# Mutating a minibinder against a Vibrionales HTH protein

The target was an HTH cro/C1-type domain-containing protein from Vibrionales.

Target sequence: MLMSQEPIVIALIERRKLGNWSQEKLAASAGMSLKTYQRIERGEADIKMSQYRSITRTLKVTDLDVVLDVVGASEAAAEDVAAASRLLTSEERMLLIKLILSVKKQK

Starting minibinder: SEEVVFEIIRKSRKLLRMLFRRFRKEKGIDKRAARKALSVVGAILKIVVLASAIQNGMDNWKPIFEFLSFVDDLLEDFDKVVEEDDNQ

Backbone model:
Amino acid sequence: MLMSQEPIVIALIERRKLGNWSQEKLAASAGMSLKTYQRIERGEADIKMSQYRSITRTLKVTDLDVVLDVVGASEAAAEDVAAASRLLTSEERMLLIKLILSVKKQK
Amino acid sequence: SEEVVFEIIRKSRKLLRMLFRRFRKEKGIDKRAARKALSVVGAILKIVVLASAIQNGMDNWKPIFEFLSFVDDLLEDFDKVVEEDDNQ
Repeated sequence: MLMSQEPIVIALIERRKLGNWSQEKLAASAGMSLKTYQRIERGEADIKMSQYRSITRTLKVTDLDVVLDVVGASEAAAEDVAAASRLLTSEERMLLIKLILSVKKQK
Repeated sequence: SEEVVFEIIRKSRKLLRMLFRRFRKEKGIDKRAARKALSVVGAILKIVVLASAIQNGMDNWKPIFEFLSFVDDLLEDFDKVVEEDDNQ
């Protein structure tokens, strides 16, 4: 039976394959058992932040790489963003900008 | 802190619902252009929520993945608005 994979996990699997990493080698380098890693990939166990960080460090991918993979933002063009902004009211644009800037408040 | 992430999720959902309702009701708006705008804003907010979760070291990903699904579901619901508009 196939379980639904989380978008973060899907992105990590693609990056593992792109880098020619076996599950075995990646699990070892990331400091977890092969069984644990396989359960994460199959959607049978939830990925923890510590596991995410170990995997991304091992794969040498940035958090931004993973986020963009998950979102699929490669299809968004600057023209699309400009057009979308023009359909927002000033209030809506301000709310969106405030949310974007909220990420920068963390040290 | 997880509370920062939850607040960002709450505000992001509110903004998307606000846009959905306005785009659906606004006369003269190109519904296909509105759908595209929702998709772009949704993508931006997915980035914001994911980045926030990572920055804050949040171990429980469930609320994050629920937000990603919410965005996708909201876009699918708006496809019905576009379809209704095309049929009239």

None of these binders was made or assayed, so every structure and binding effect below is a computed prediction.

## Step 1: I29M and L68F

Where I29M and L68F were made together, predicted affinity was preserved. The binder's loop residue Ile29 had rested against target Leu87, which methionine only grazed. In binder helix 3, Leu68 had contacted target Pro7, whereas phenylalanine just brushed target Val70. Binder Val48 also lost target Leu99. The lighter packing had no evident cost, and the starting design remained the incumbent.

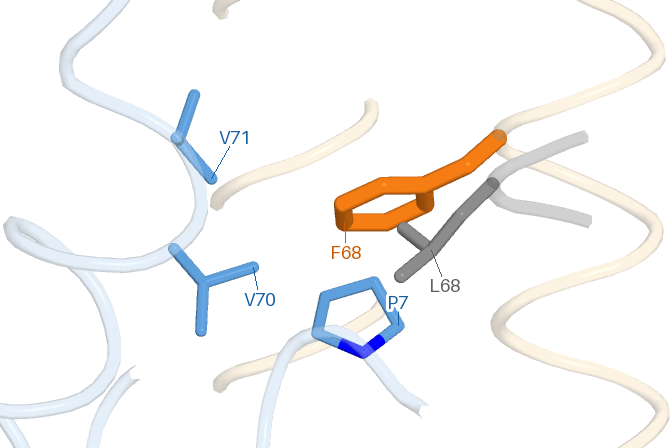
Binder mutation L68F, with the old side chain in gray, the new one in orange and target Pro7, Val70 and Val71 in blue. Only one of the repeated predictions is pictured each time, with dashes for its possible hydrogen bonds; the discussion ignores those that don't recur across predictions.

## Step 2: K11R

The short version for K11R: no predicted change in binding. Lys11, in binder helix 1, lay against target Leu99, and arginine did the same. Both carry their charge on a long aliphatic stem, which was probably all the leucine needed. The incumbent kept lysine.

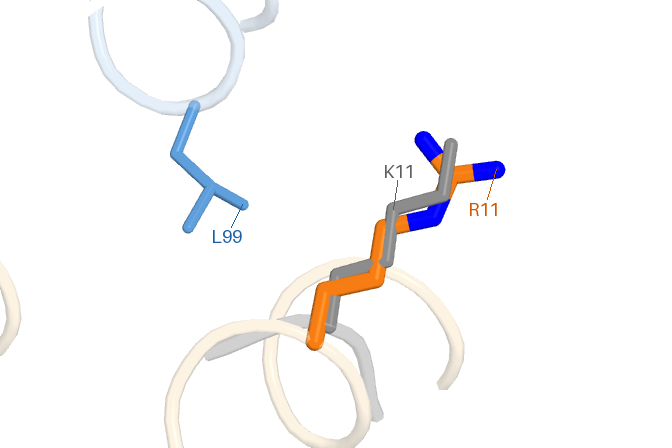
Binder mutation K11R beside target Leu99.

## Step 3: Q55R and D59Y

The binder carrying Q55R and D59Y matched the incumbent in modelled binding. In binder helix 2, Arg55 retained glutamine's contact with target Val103 and added hydrogen bonds to the backbone of target Val103 and Gln106. In the following loop, Asp59 had hydrogen-bonded to the backbone of target Met49, while tyrosine found no lasting partner. Binder Trp61 also lost its bond to the backbone of target Ile47. Gains and losses may have cancelled, and neither mutation was kept.

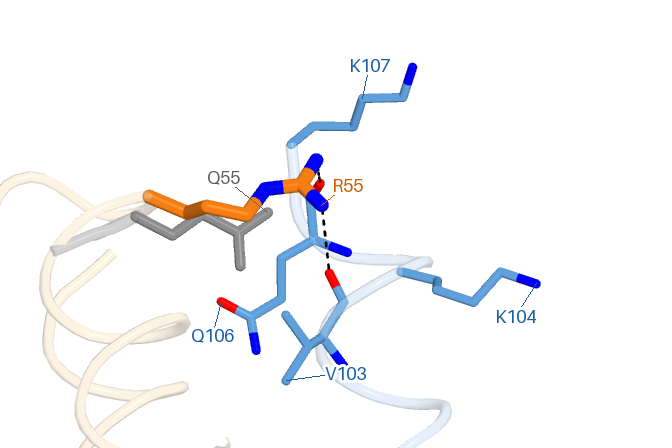
Binder mutation Q55R with target Val103, Lys104, Gln106 and Lys107.

## Step 4: F65H

Once F65H was made, the computed interaction was about as strong as the incumbent's. Phe65, in binder helix 3, had covered target Glu6, Pro7 and Ile8. Histidine held Glu6 and Pro7 but gave up Ile8, and binder Val48 lost target Leu99. A smaller, more polar ring thus seemed tolerable here, but it was not carried forward.

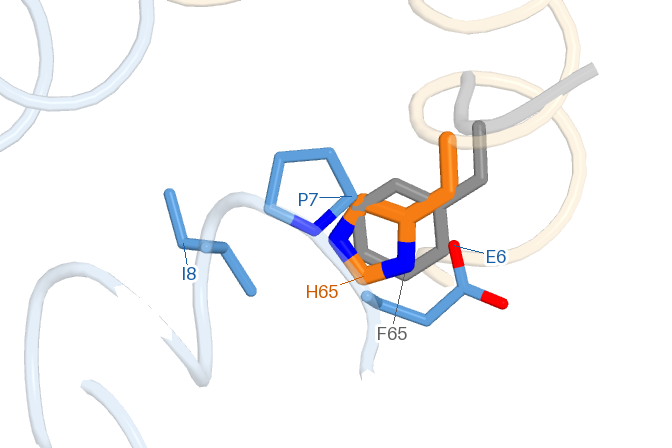
Binder mutation F65H with target Glu6, Pro7 and Ile8.

## Step 5: N56T and D59S

Two small polar replacements in the binder, N56T and D59S, left predicted binding as it was. Binder Asn56, in helix 2, had hydrogen-bonded to target Gln106, and loop residue Asp59 to the backbone of target Met49. Neither replacement engaged the target consistently. Binder Val40 and Val48 also lost target Asp80 and Leu99, respectively. The result suggested that those hydrogen bonds were worth little, perhaps because water competed for them. The incumbent stood.

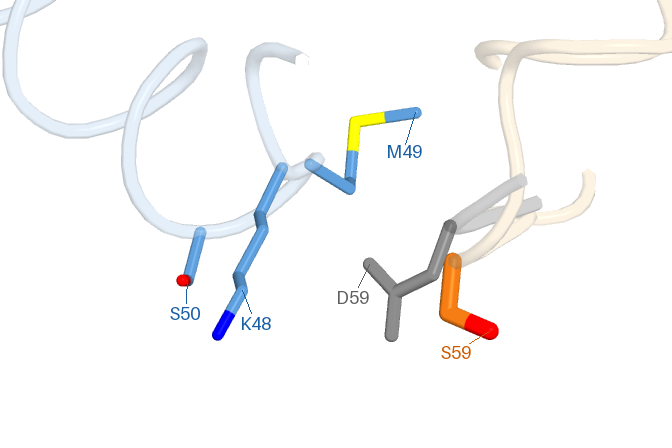
Binder mutation D59S near target Lys48, Met49 and Ser50.

## Step 6: F65Y

Following F65Y, predicted affinity increased relative to the incumbent. Like phenylalanine, binder Tyr65 sat against target Glu6 and Pro7, but it also hydrogen-bonded to Glu6. Its packing with target Ile8 went, as did binder Trp61's contacts with target Ile47.

A tyrosine hydroxyl is a good donor for a carboxylate, so the new bond plausibly explained the gain. Histidine, which packed similarly without that bond, had brought no benefit. The F65Y design became the incumbent.

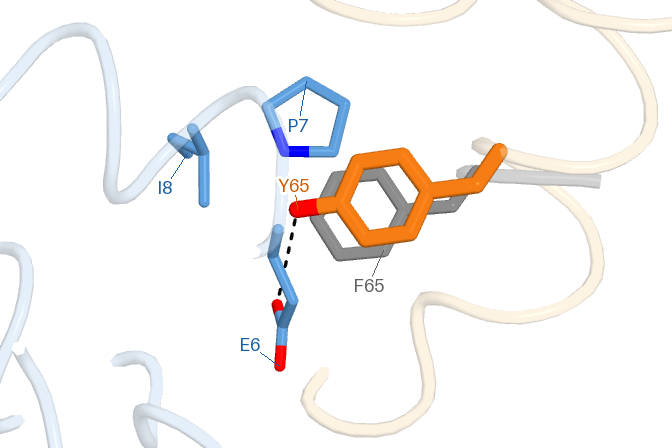
Binder mutation F65Y with target Glu6, Pro7 and Ile8.

## Step 7: I54Y

Where I54Y was made, predicted affinity fell steeply. Ile54, in binder helix 2, had nestled against target Tyr52 and Asp63, with a backbone hydrogen bond to target Arg53. Tyrosine held none of these contacts. Further along the helix, binder Lys46 lost target Val71, and binder Leu50 lost target Val67 and Val70. The ring was probably too large for the site and dislodged its neighbors. Ile54 stayed.

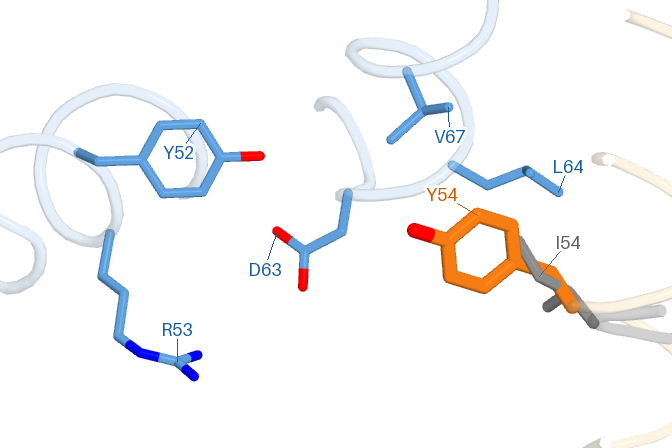
Binder mutation I54Y among target Tyr52, Arg53, Asp63, Leu64 and Val67.

## Step 8: A51L

The short version for A51L: better predicted binding. Ala51, in binder helix 2, had scarcely reached target Val67 and Val103. Leucine packed against both, plus target Asp63 and Leu64. It apparently filled a largely hydrophobic gap between target helices that a methyl group had left open. A51L joined F65Y in the incumbent.

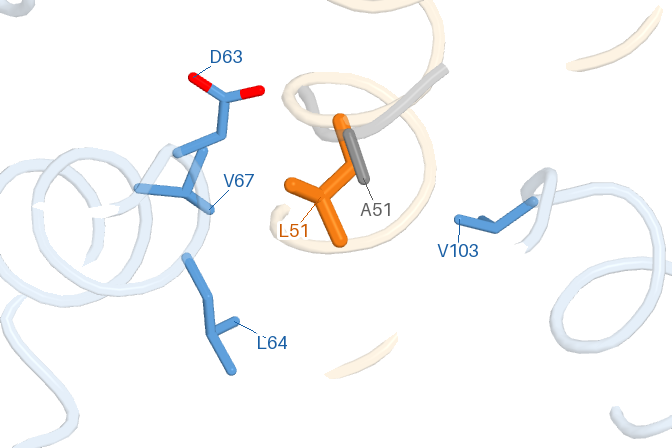
Binder mutation A51L with target Asp63, Leu64, Val67 and Val103.

## Step 9: L50V and L51V

With L50V and L51V, the binder was predicted to underperform the incumbent. In binder helix 2, Val50 kept leucine's contacts with target Val67 and Val70 and added Val71. Binder Val51 still met target Val67 and Val103 but fell short of Asp63 and Leu64, and binder Ile47 lost target Leu68. Shorter reach at position 51 would fit step 8, though the pair could not be separated. Both leucines stayed.

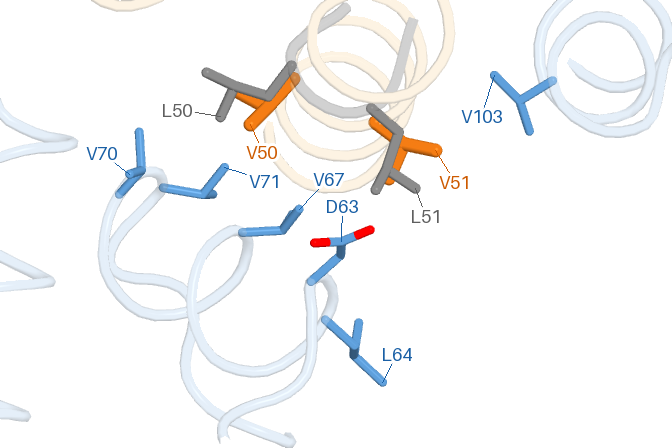
Binder mutations L50V and L51V with target Asp63, Leu64, Val67, Val70, Val71 and Val103.

## Step 10: L19Y and V48I

Once L19Y and V48I were made, the modelled interaction was severely undermined. Tyr19, in binder helix 1, touched target Leu88 and Glu92 just as leucine had. However, binder Leu15, Met18 and Arg22 lost their packing with target Glu92, Leu95 and Thr89, respectively. In binder helix 2, Ile48 kept target Leu99 and Ile100 but lost Val103. Both mutations added bulk, so crowding against the target's last helix was a reasonable explanation, with either or both responsible. Neither was kept.

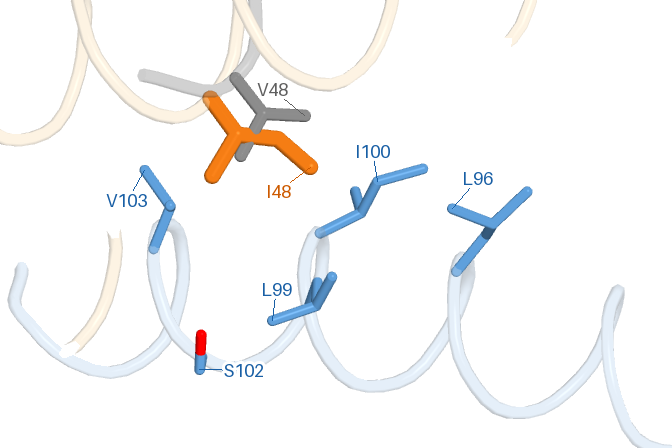
Binder mutation V48I with target Leu96, Leu99, Ile100, Ser102 and Val103.

## Step 11: A43N and N56Q

Two amide substitutions in binder helix 2, A43N and N56Q, strengthened predicted binding. Binder Ala43 had only skimmed target Val71, whereas asparagine settled against both Val71 and Ala73. Binder Asn56 no longer had a stable target contact in this incumbent, and glutamine gained none. The contacts pointed toward extra surface coverage at position 43, but no variant tested that alone. Both mutations entered the incumbent.

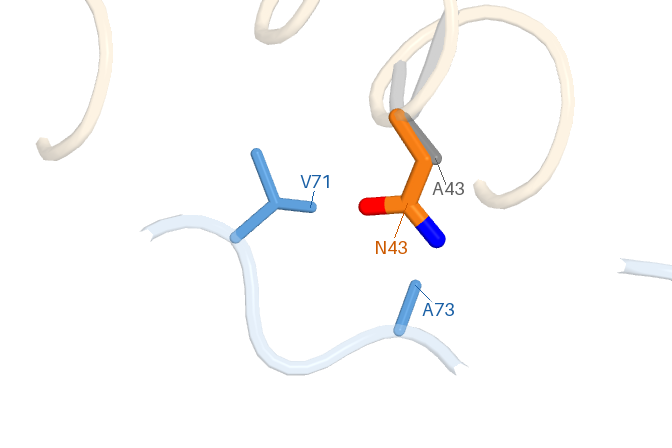
Binder mutation A43N beside target Val71 and Ala73.

## Step 12: M58L and D59L

Following M58L and D59L, computed affinity decreased against the incumbent. In this binder loop, Leu58 lost methionine's faint touch on target Met49. Binder Asp59 had contacted target Lys48 and bonded to the Met49 backbone, while leucine instead leaned on target Ile8, Met49 and Tyr52.

Binder Trp61 lost those same Ile8 and Met49 contacts, suggesting that Leu59 displaced it, and binder Ile54 lost its backbone bond to target Arg53. New packing by binder Lys36 on target Asp80 and binder Asn60 on target Glu6 evidently did not compensate. The pair was dropped.

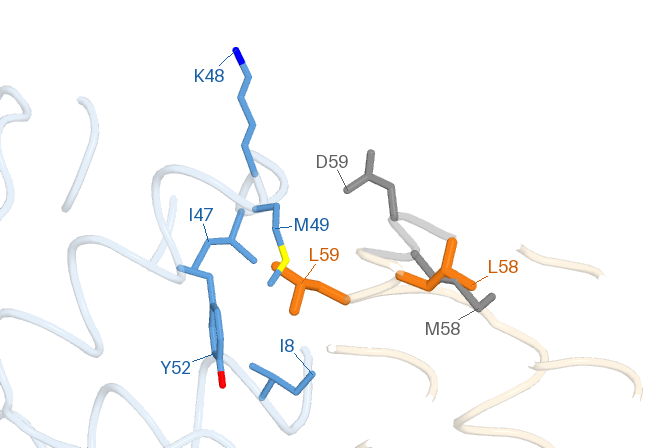
Binder mutations M58L and D59L, with the old binder overlaid on the new pose, near target Ile8, Ile47, Lys48, Met49 and Tyr52.

## Step 13: M18I

Where M18I was made, expected affinity held steady. Met18, in binder helix 1, had rested on target Leu95, and isoleucine met target Glu92 instead. Exchanging one partner for another on the same target helix looked like an even trade, and the incumbent kept methionine.

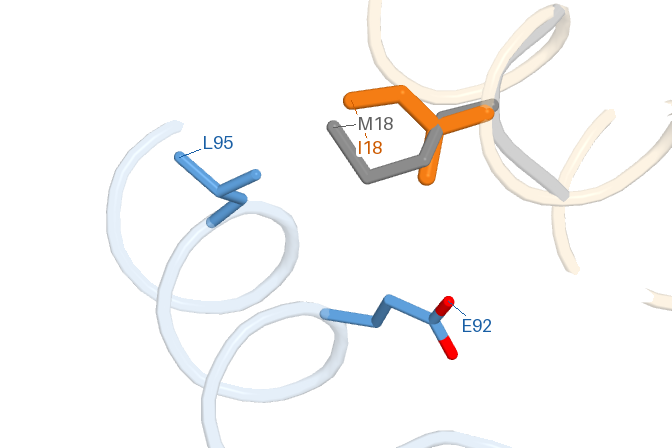
Binder mutation M18I with target Glu92 and Leu95.

## Step 14: G57D and S69D

The short version for G57D and S69D: binding was predicted to stay level. The binder's loop residue Gly57 had lightly touched target Met49 and Arg53, and aspartate formed a salt bridge with that arginine. Binder Ile54 gained target Met49, while position 69, in helix 3, had no regular partner before or after. Desolvating the charge or giving up glycine's backbone freedom may have offset the bridge. Neither mutation was retained.

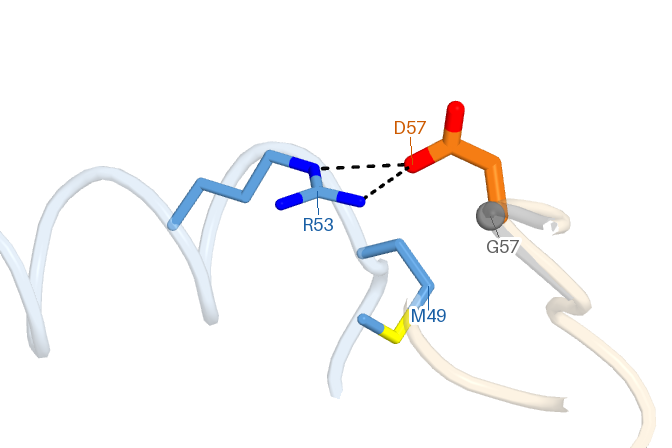
Binder mutation G57D near target Met49 and Arg53.

## Step 15: A37L

The binder carrying A37L fell behind the incumbent in predicted binding. Ala37, in binder helix 2, had fitted against target Ala84 and Leu87. Leucine added target Leu88, but binder Val41 lost that same residue, and binder Val40 lost target Val81 and Ala84. Unlike Ala51, this binder alanine was already well packed, so a larger side chain probably acted as a wedge. Alanine stayed.

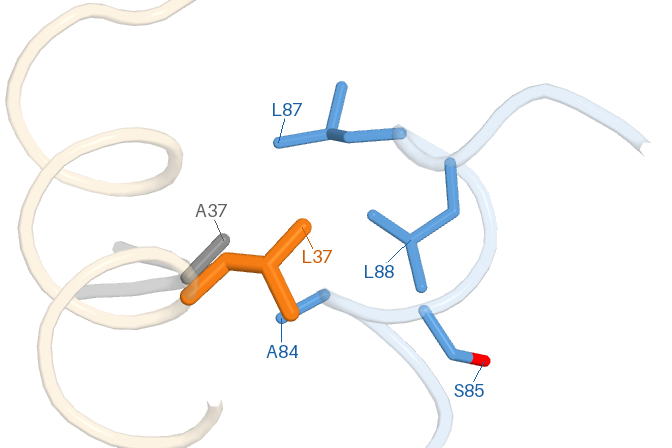
Binder mutation A37L with target Ala84, Ser85, Leu87 and Leu88.

## Step 16: M18H

Once M18H was made, the predicted interaction remained at the incumbent's level. Binder His18 traded methionine's contact with target Leu95 for packing and a hydrogen bond with target Glu92. Binder Arg22 shifted its packing from target Thr89 to Glu92, which binder Leu15 lost. Together with M18I, this suggested a permissive position. The incumbent was unchanged.

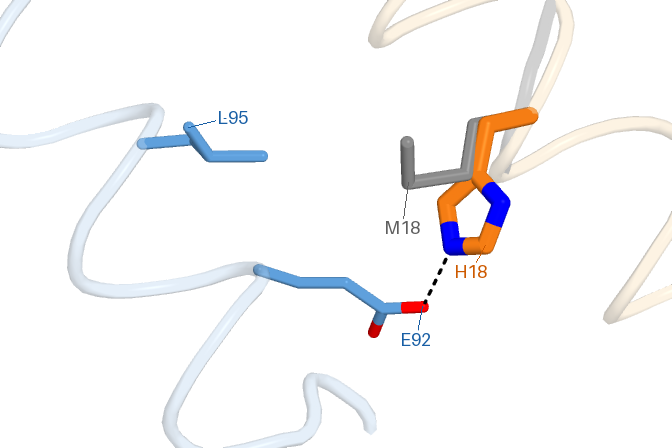
Binder mutation M18H with target Glu92 and Leu95.

## Step 17: I54W

An aromatic substitution in binder helix 2, I54W, greatly weakened predicted binding. Tryptophan kept isoleucine's contact with target Tyr52 and the backbone bond to target Arg53, but left target Asp63 for Ile8 and Met49. Binder Leu50 lost target Val70, binder Leu51 lost target Leu64, and binder Asp59 lost its bond to target Met49, although binder Lys36 gained packing with target Asp80. As with tyrosine, a large ring seemed to disturb the surrounding fit. Ile54 stayed.

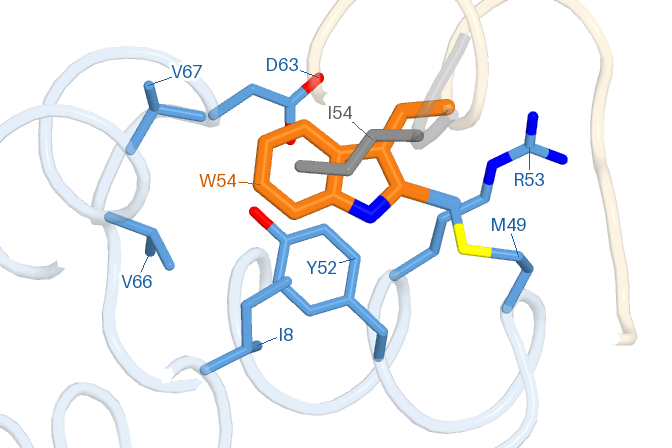
Binder mutation I54W among target Ile8, Met49, Tyr52, Arg53, Asp63, Val66 and Val67.

## The final design and what the predictions favored

The best design overall was the incumbent from step 11, carrying A43N, A51L, N56Q and F65Y. It was predicted to bind far better than the start, with a confidently modelled interface.

Final sequence: SEEVVFEIIRKSRKLLRMLFRRFRKEKGIDKRAARKALSVVGNILKIVVLLSAIQQGMDNWKPIYEFLSFVDDLLEDFDKVVEEDDNQ

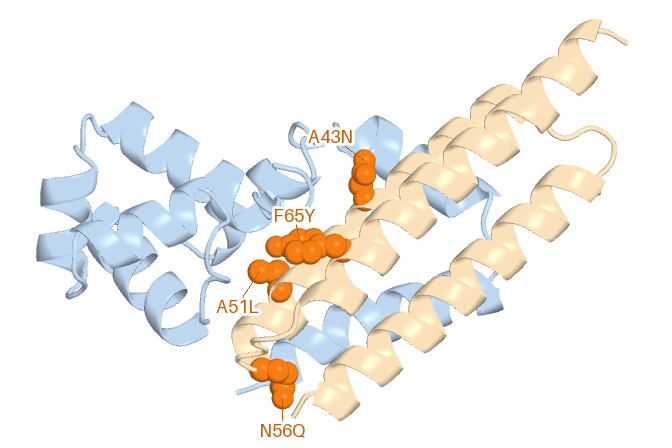
The whole final complex, with the target in pale blue, the binder in pale orange and side chains differing from the start as orange spheres.

The predictions favored a mostly aliphatic face on binder helix 2. Its Val40, Val41, Ile44, Leu45 and Val48 covered hydrophobic target residues from Val81 to Val103, while its Ile47, Leu50 and Leu51 gathered around target Val67. Binder Leu15 and Leu19 extended that face from helix 1. Salt bridges joined binder Arg22 to target Glu92 and binder Lys36 to target Asp80, though neither was tested by mutation.

Side-chain size appeared to matter most. The preferred binder had leucine's reach at 51, a small alanine at 37 and a compact isoleucine at 54. Tyrosine at 65 offered both a ring and a donor for target Glu6, and asparagine at 43 was favored in company with glutamine at 56. Binder positions 11 and 18 accepted the alternatives tried, and added polar contacts at 18, 55 and 57 came with no net gain.

The predictions argued most strongly against large aromatics at binder position 54 and the L19Y and V48I pair. They also disfavored leucine at 37, valines at both 50 and 51, and leucines at both 58 and 59.